# Side-chain changes in a minibinder against chromosome transmission fidelity protein 8

The target is chromosome transmission fidelity protein 8 from Saccharomyces cerevisiae.

Target sequence: MPSVDIDASQWQKLTQSREKQTTVITPLGMMMLEIQGELELPKDFASLARRDSPNEGRFSEQDGETLIRFGSLQIDGERATLFVGKKQRLLGKVTKLDVPMGIMHFNSKDNKVELVDVMKYKVIFKDRPLPIM

Starting binder: GLRNITAYFKKPFSKEEVEKQIKEEPSIKAIKLGDGLYAWWSPKSLYTDKEKVEGIKEVMKLLFKGKEFSVKEN

This is the structural model for those sequences.
Amino acid sequence: MPSVDIDASQWQKLTQSREKQTTVITPLGMMMLEIQGELELPKDFASLARRDSPNEGRFSEQDGETLIRFGSLQIDGERATLFVGKKQRLLGKVTKLDVPMGIMHFNSKDNKVELVDVMKYKVIFKDRPLPIM
Amino acid sequence: GLRNITAYFKKPFSKEEVEKQIKEEPSIKAIKLGDGLYAWWSPKSLYTDKEKVEGIKEVMKLLFKGKEFSVKEN
Repeated sequence: MPSVDIDASQWQKLTQSREKQTTVITPLGMMMLEIQGELELPKDFASLARRDSPNEGRFSEQDGETLIRFGSLQIDGERATLFVGKKQRLLGKVTKLDVPMGIMHFNSKDNKVELVDVMKYKVIFKDRPLPIM
Repeated sequence: GLRNITAYFKKPFSKEEVEKQIKEEPSIKAIKLGDGLYAWWSPKSLYTDKEKVEGIKEVMKLLFKGKEFSVKEN
């Protein structure tokens, strides 16, 4: 199954925002990621942004800028795994959103806003992080 | 995928105006996904074409108060 990288902004929204939610674009469509409950994250999550291994899959480049890779997401049916660093993973469950999200493209050149897709699913992470086997 | 529901505005808007209106409208929950691309929580279901038309109308009314627009299926 293909994996999808999670950048620093997505990670911050997932772990530190009030909603503990972010979105990710996958080959299977756009999905919401959400942490529920009192899931405690390992203290070493903050070290994911350190520069001690820049060429080991922690960085990517987009538009001439280096992006810090904080994790990768794999989805297999109704199960999802978010790999965090080299040693830990979060297990998640793909569920239907209570209320769908509309995906809007604001085209100022043509003075229009297009509803280009509807996001229907989210991945909920409730379980304590597990070691990567 | 096919794009089939669009709000057309009679007066121009800029990307900066969109971002400002999103920040200044507390009833809109939206996440920026890219250049001009946003995901937003719909107050209504968005599964049928009728529901999509009504959903985009409600959000555009909240986000662009005072601007005239029409919604069409394309």

All structures here are predicted, and every verdict on binding is computed from them rather than measured.

## The first strand and the second helix

The first mutant carries Thr6Arg in the binder's first strand, where threonine rests against target Lys112 and Glu114. Predicted affinity holds steady, so the starting binder remains the running best. Arginine forms a salt bridge with Glu114 but also brings its positive charge near Lys112, and the two effects may cancel.

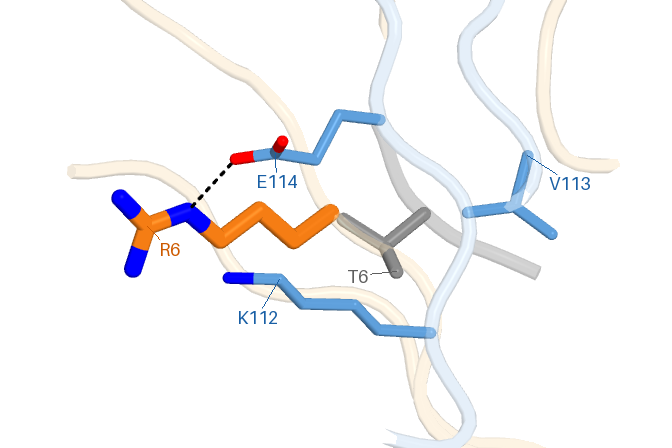
Thr6Arg beside target Lys112, Val113 and Glu114, with the old side chain gray, the new one orange and target residues blue. In every panel, a dashed line is a polar contact in that particular model; the text goes by what most predictions agree on, which may be fewer bonds.

The next mutant combines Tyr8Asp and Lys11Gln. Tyr8 lies against target Lys112, while Lys11, in the following loop, only grazes target Asn111. The pair ranks slightly better and becomes the running best. The contacts stay the same. A more negative surface near Lys112 may be favorable, but this comparison cannot credit either change alone.

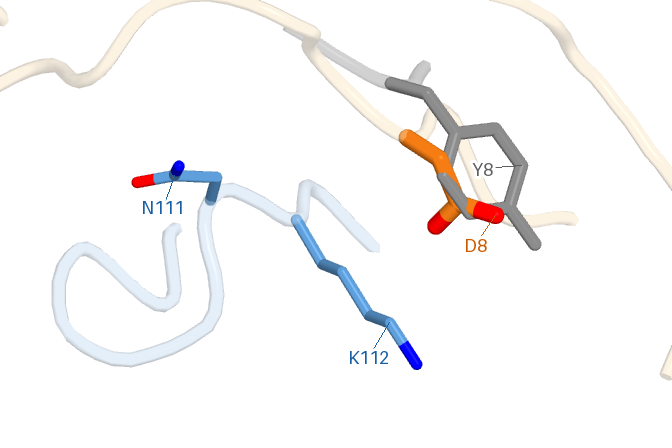
Tyr8Asp with target Asn111 and Lys112.

Ala7Thr alters a first-strand residue whose backbone hydrogen-bonds to that of target Val113. The mutant ranks about level and is set aside. Threonine keeps the bond, as is reasonable for an interaction that uses only main-chain atoms.

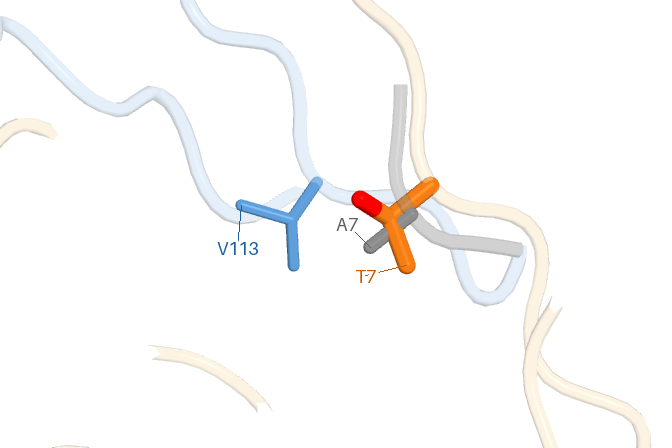
Ala7Thr next to target Val113.

In the binder's second helix, Lys52Arg replaces a lysine that leans on target Leu115. Affinity is expected to stay much the same, and lysine is retained. Arginine reaches target Val118 as well, but one long, positive side chain seems to serve as well as the other.

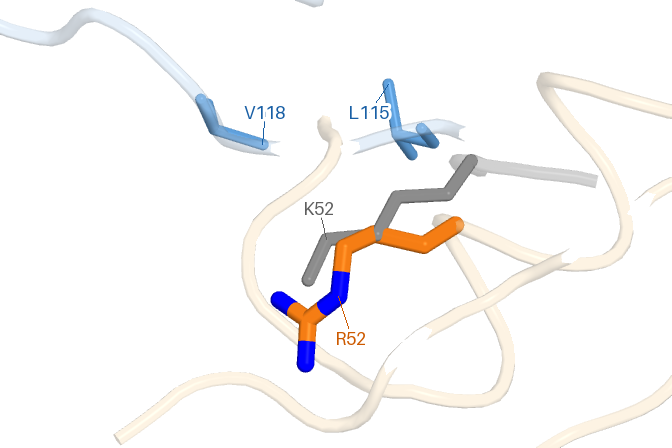
Lys52Arg with target Leu115 and Val118.

Asp8Tyr restores the original residue where aspartate touches target Lys112, leaving Gln11 in place. The ranking hardly moves, and the running best keeps Asp8. Tyrosine touches the same lysine. A negative charge here therefore looks dispensable, which hints that Lys11Gln contributed to the earlier gain, though that gain is too slight to assign firmly.

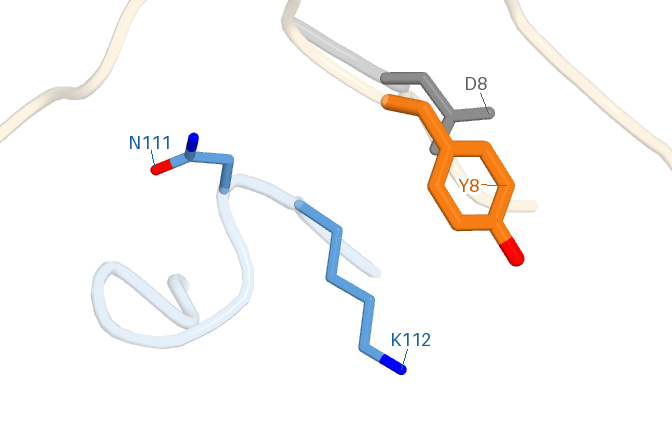
Asp8Tyr beside target Asn111 and Lys112.

## The second and third strands and their surroundings

Leu33Thr and Trp40Thr come together. In the second strand, Leu33 contacts target Thr23 and Ile103. In the third, Trp40 pairs its backbone with target Gly102 and lies against that residue, Met104 and Leu115. Predicted affinity is about unchanged, and neither change is kept. Both threonines make only marginal contact, and backbone bonds to target Gly102 and Phe106 disappear. A new hydrogen bond from binder Lys29 to target Gln21 may compensate, but the contacts do not really explain why such losses are tolerated.

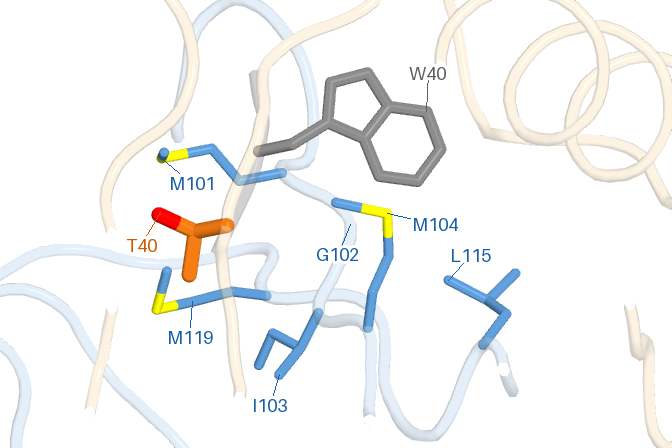
Trp40Thr among target Met101, Gly102, Ile103, Met104, Leu115 and Met119.

Ser45Leu lies in the loop after the third strand, where serine just brushes target Pro100. It ranks no differently from the running best, which stands. Leucine also skims the proline, so its larger nonpolar surface probably finds little to cover.

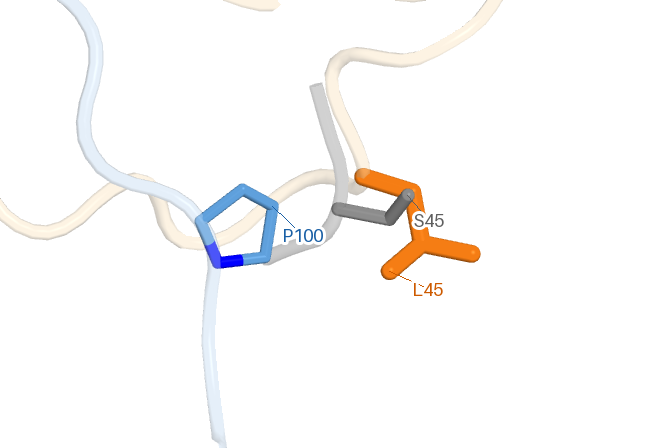
Ser45Leu near target Pro100.

Another mutant joins Gly36Thr with Met60Leu. The loop residue Gly36 makes a backbone hydrogen bond with target Phe106, and Met60, in the second helix, touches target Phe106 and Val113. The pair is expected neither to help nor to hurt, and is dropped. Thr36 keeps the backbone bond and adds a hydrogen bond to target His105, while Leu60 holds Val113 but loses Phe106. Gain and loss may balance.

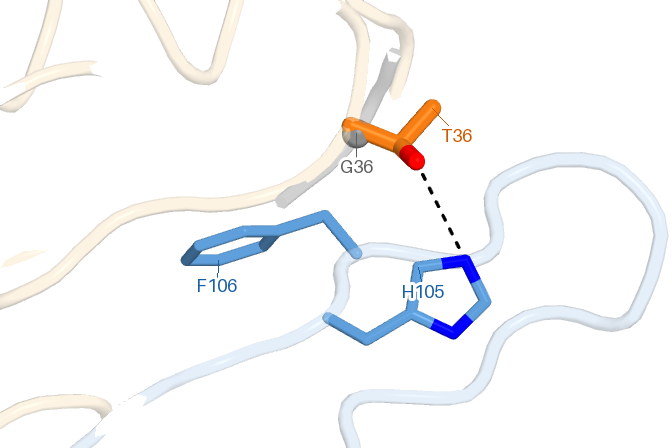
Gly36Thr with target His105 and Phe106.

Leu37Val is paired with Met60Phe. Leu37, in the third strand, sits against target Ile103 and His105, while Met60 spans target Phe106 and Val113. Predicted affinity falls, so both original residues stay. The shorter valine loses Ile103, phenylalanine trades Phe106 for target Met104, and binder Trp41 parts from target Met32 and Met101. Poorer nonpolar packing is a plausible cause, and either change could be responsible.

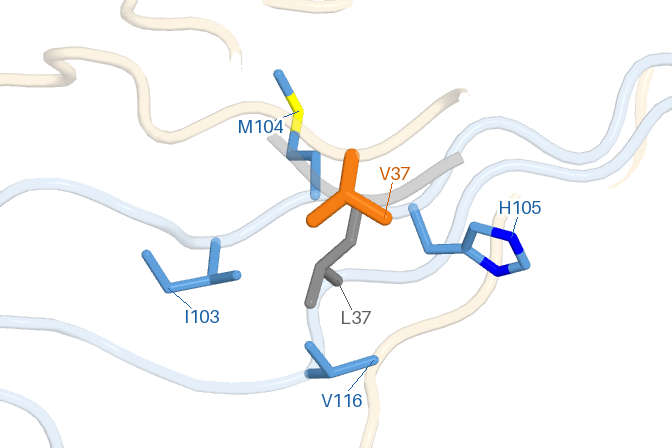
Leu37Val with target Ile103, Met104, His105 and Val116.

## The target surface from Glu114 to Lys120

Just before the binder's first strand, Asn4Leu replaces an asparagine that hydrogen-bonds to target Glu114. The mutant ranks worse and is not carried forward. Leucine touches target Glu114 and Val116, but its side chain cannot form hydrogen bonds. Contacts also shift far away, with binder Leu37 losing target Ile103, so the cost may involve a wider rearrangement.

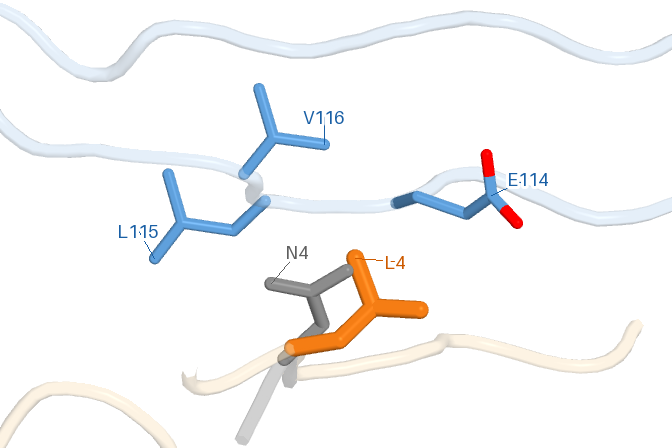
Asn4Leu near target Glu114, Leu115 and Val116, with the old binder laid onto the new pose.

Tyr47Asp changes a loop residue whose ring rests on target Pro100 and Lys120. Predicted affinity rises, and this mutant becomes the running best. Aspartate gives up the ring's packing and forms a salt bridge with Lys120. The likely reason for the gain is that an opposite charge suits this lysine better than an aromatic ring does.

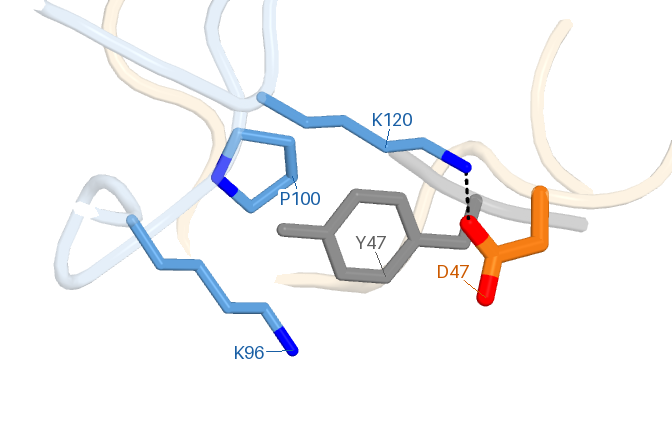
Tyr47Asp with target Lys96, Pro100 and Lys120.

With Asp47 in place, Lys52Arg again replaces the helix lysine that touches target Leu115. The two designs rank alike, and Lys52 stays. Arginine simply takes over the Leu115 contact, and its charged tip appears to add nothing useful at this nonpolar spot.

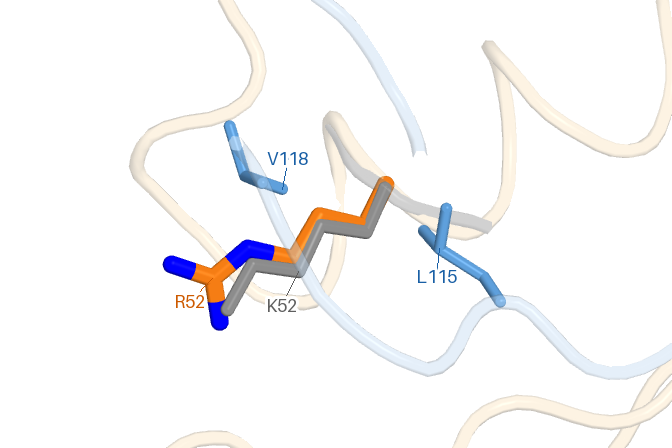
Lys52Arg beside target Leu115 and Val118.

Asn4Leu is also repeated in this background, where asparagine both touches and hydrogen-bonds to target Glu114. This time predicted affinity is essentially unaltered, and the running best keeps Asn4. Leucine again contacts target Glu114 and Val116. Both Asn4Leu mutants lose the hydrogen bond but only one ranks worse, so its value probably depends on how the rest of the binder settles.

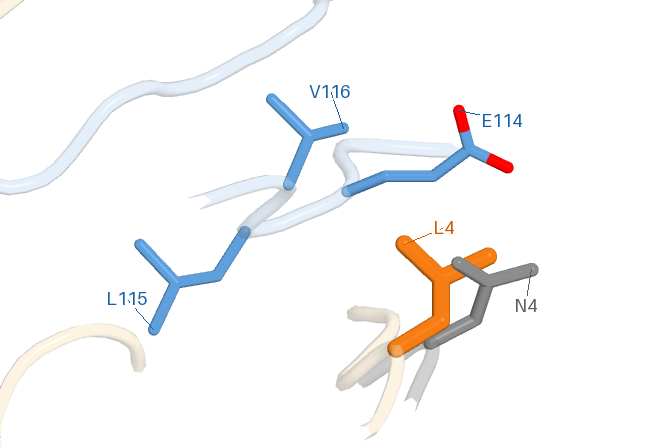
Asn4Leu with target Glu114, Leu115 and Val116.

## The loop after the first strand

Gln11Phe puts an aromatic ring where glutamine has only a glancing contact with target Asn111. No real effect on affinity is expected, and glutamine remains. Phenylalanine is just as loosely engaged, which suggests that this position offers little direct packing.

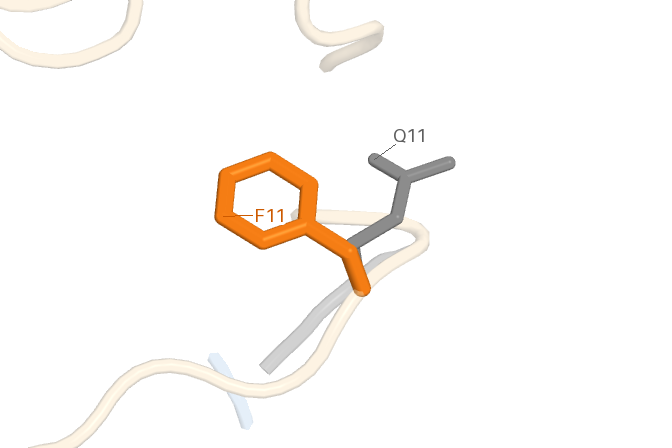
Gln11Phe, with no target residue close enough to be drawn.

Phe13Val shrinks a residue that nestles among target Phe106, Asn107, Ser108, Asn111, Lys112 and Val113. The mutant ranks on a par with the running best and is not adopted. Valine loses that packing and makes only a backbone hydrogen bond to Asn111. Binder Phe9 now reaches Phe106 and may partly stand in for the missing ring. A residue with many neighbors is not necessarily indispensable.

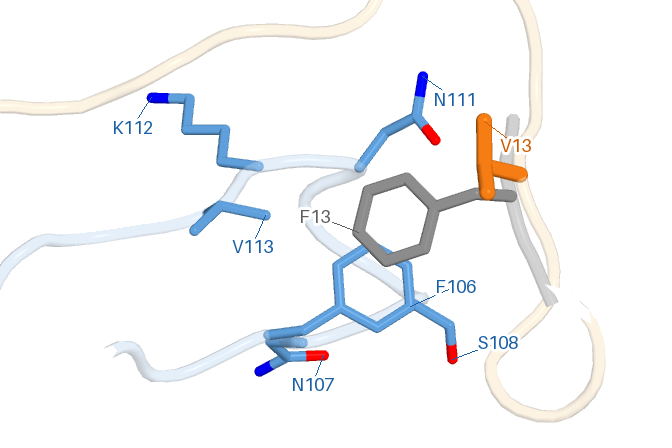
Phe13Val among target Phe106, Asn107, Ser108, Asn111, Lys112 and Val113.

## The third strand beside target Met101

Trp41Glu replaces a bulky third-strand residue lying against target Val99 and Met101. The change is expected to enhance affinity slightly, and it joins the running best. Glutamate touches the same residues, presumably through the nonpolar stem of its side chain. The large ring thus seems unnecessary, but no new salt bridge appears and the contacts leave the gain unexplained.

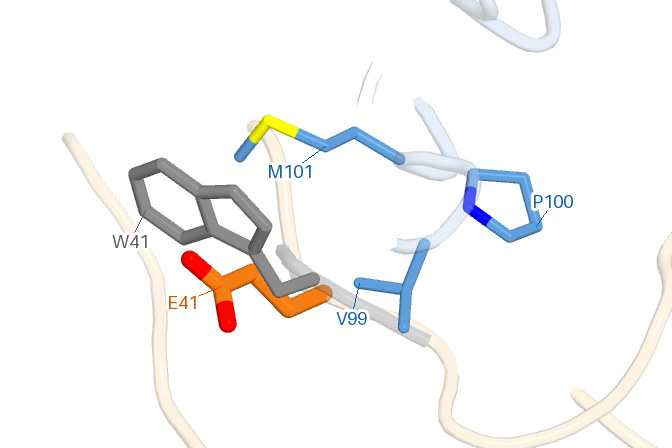
Trp41Glu with target Val99, Pro100 and Met101.

## The interface as a whole

The best design overall carries Tyr8Asp, Lys11Gln, Trp41Glu and Tyr47Asp. It ranks far better than the start, and its interface is predicted with moderate confidence.

Final binder: GLRNITADFKQPFSKEEVEKQIKEEPSIKAIKLGDGLYAWESPKSLDTDKEKVEGIKEVMKLLFKGKEFSVKEN

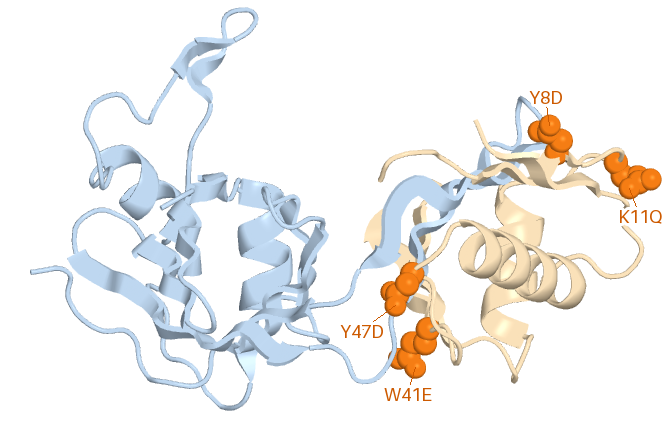
The final complex, with the target pale blue, the binder pale orange and the side chains that differ from the start as orange spheres.

The predictions favor a binder that pairs its backbone with two stretches of the target. Binder Ile5, Ala7 and Phe9 bond to target Leu115, Val113 and Asn111, while binder Gly36, Tyr38, Trp40 and Ser42 bond to target Phe106, Met104, Gly102 and Pro100. Nonpolar and aromatic side chains fill in around this frame. Binder Phe13, Val18, Ile22, Tyr38, Met60, Leu63 and Phe64 surround target Phe106, and binder Trp40 and Val59 cover target Met104. Many of these positions go untested, and mutants with smaller residues at 13 or 40 rank about level.

The clearest preference is for a negative side chain at binder position 47, facing target Lys120. Glutamate is slightly favored over tryptophan at 41, as is the Asp8 and Gln11 pair over the original residues. Asparagine is the safer choice at 4, and either lysine or arginine serves at 52. The predictions argue against combining Val37 with Phe60, and they give no reward for arginine at 6 or for larger nonpolar residues at the peripheral positions 11 and 45.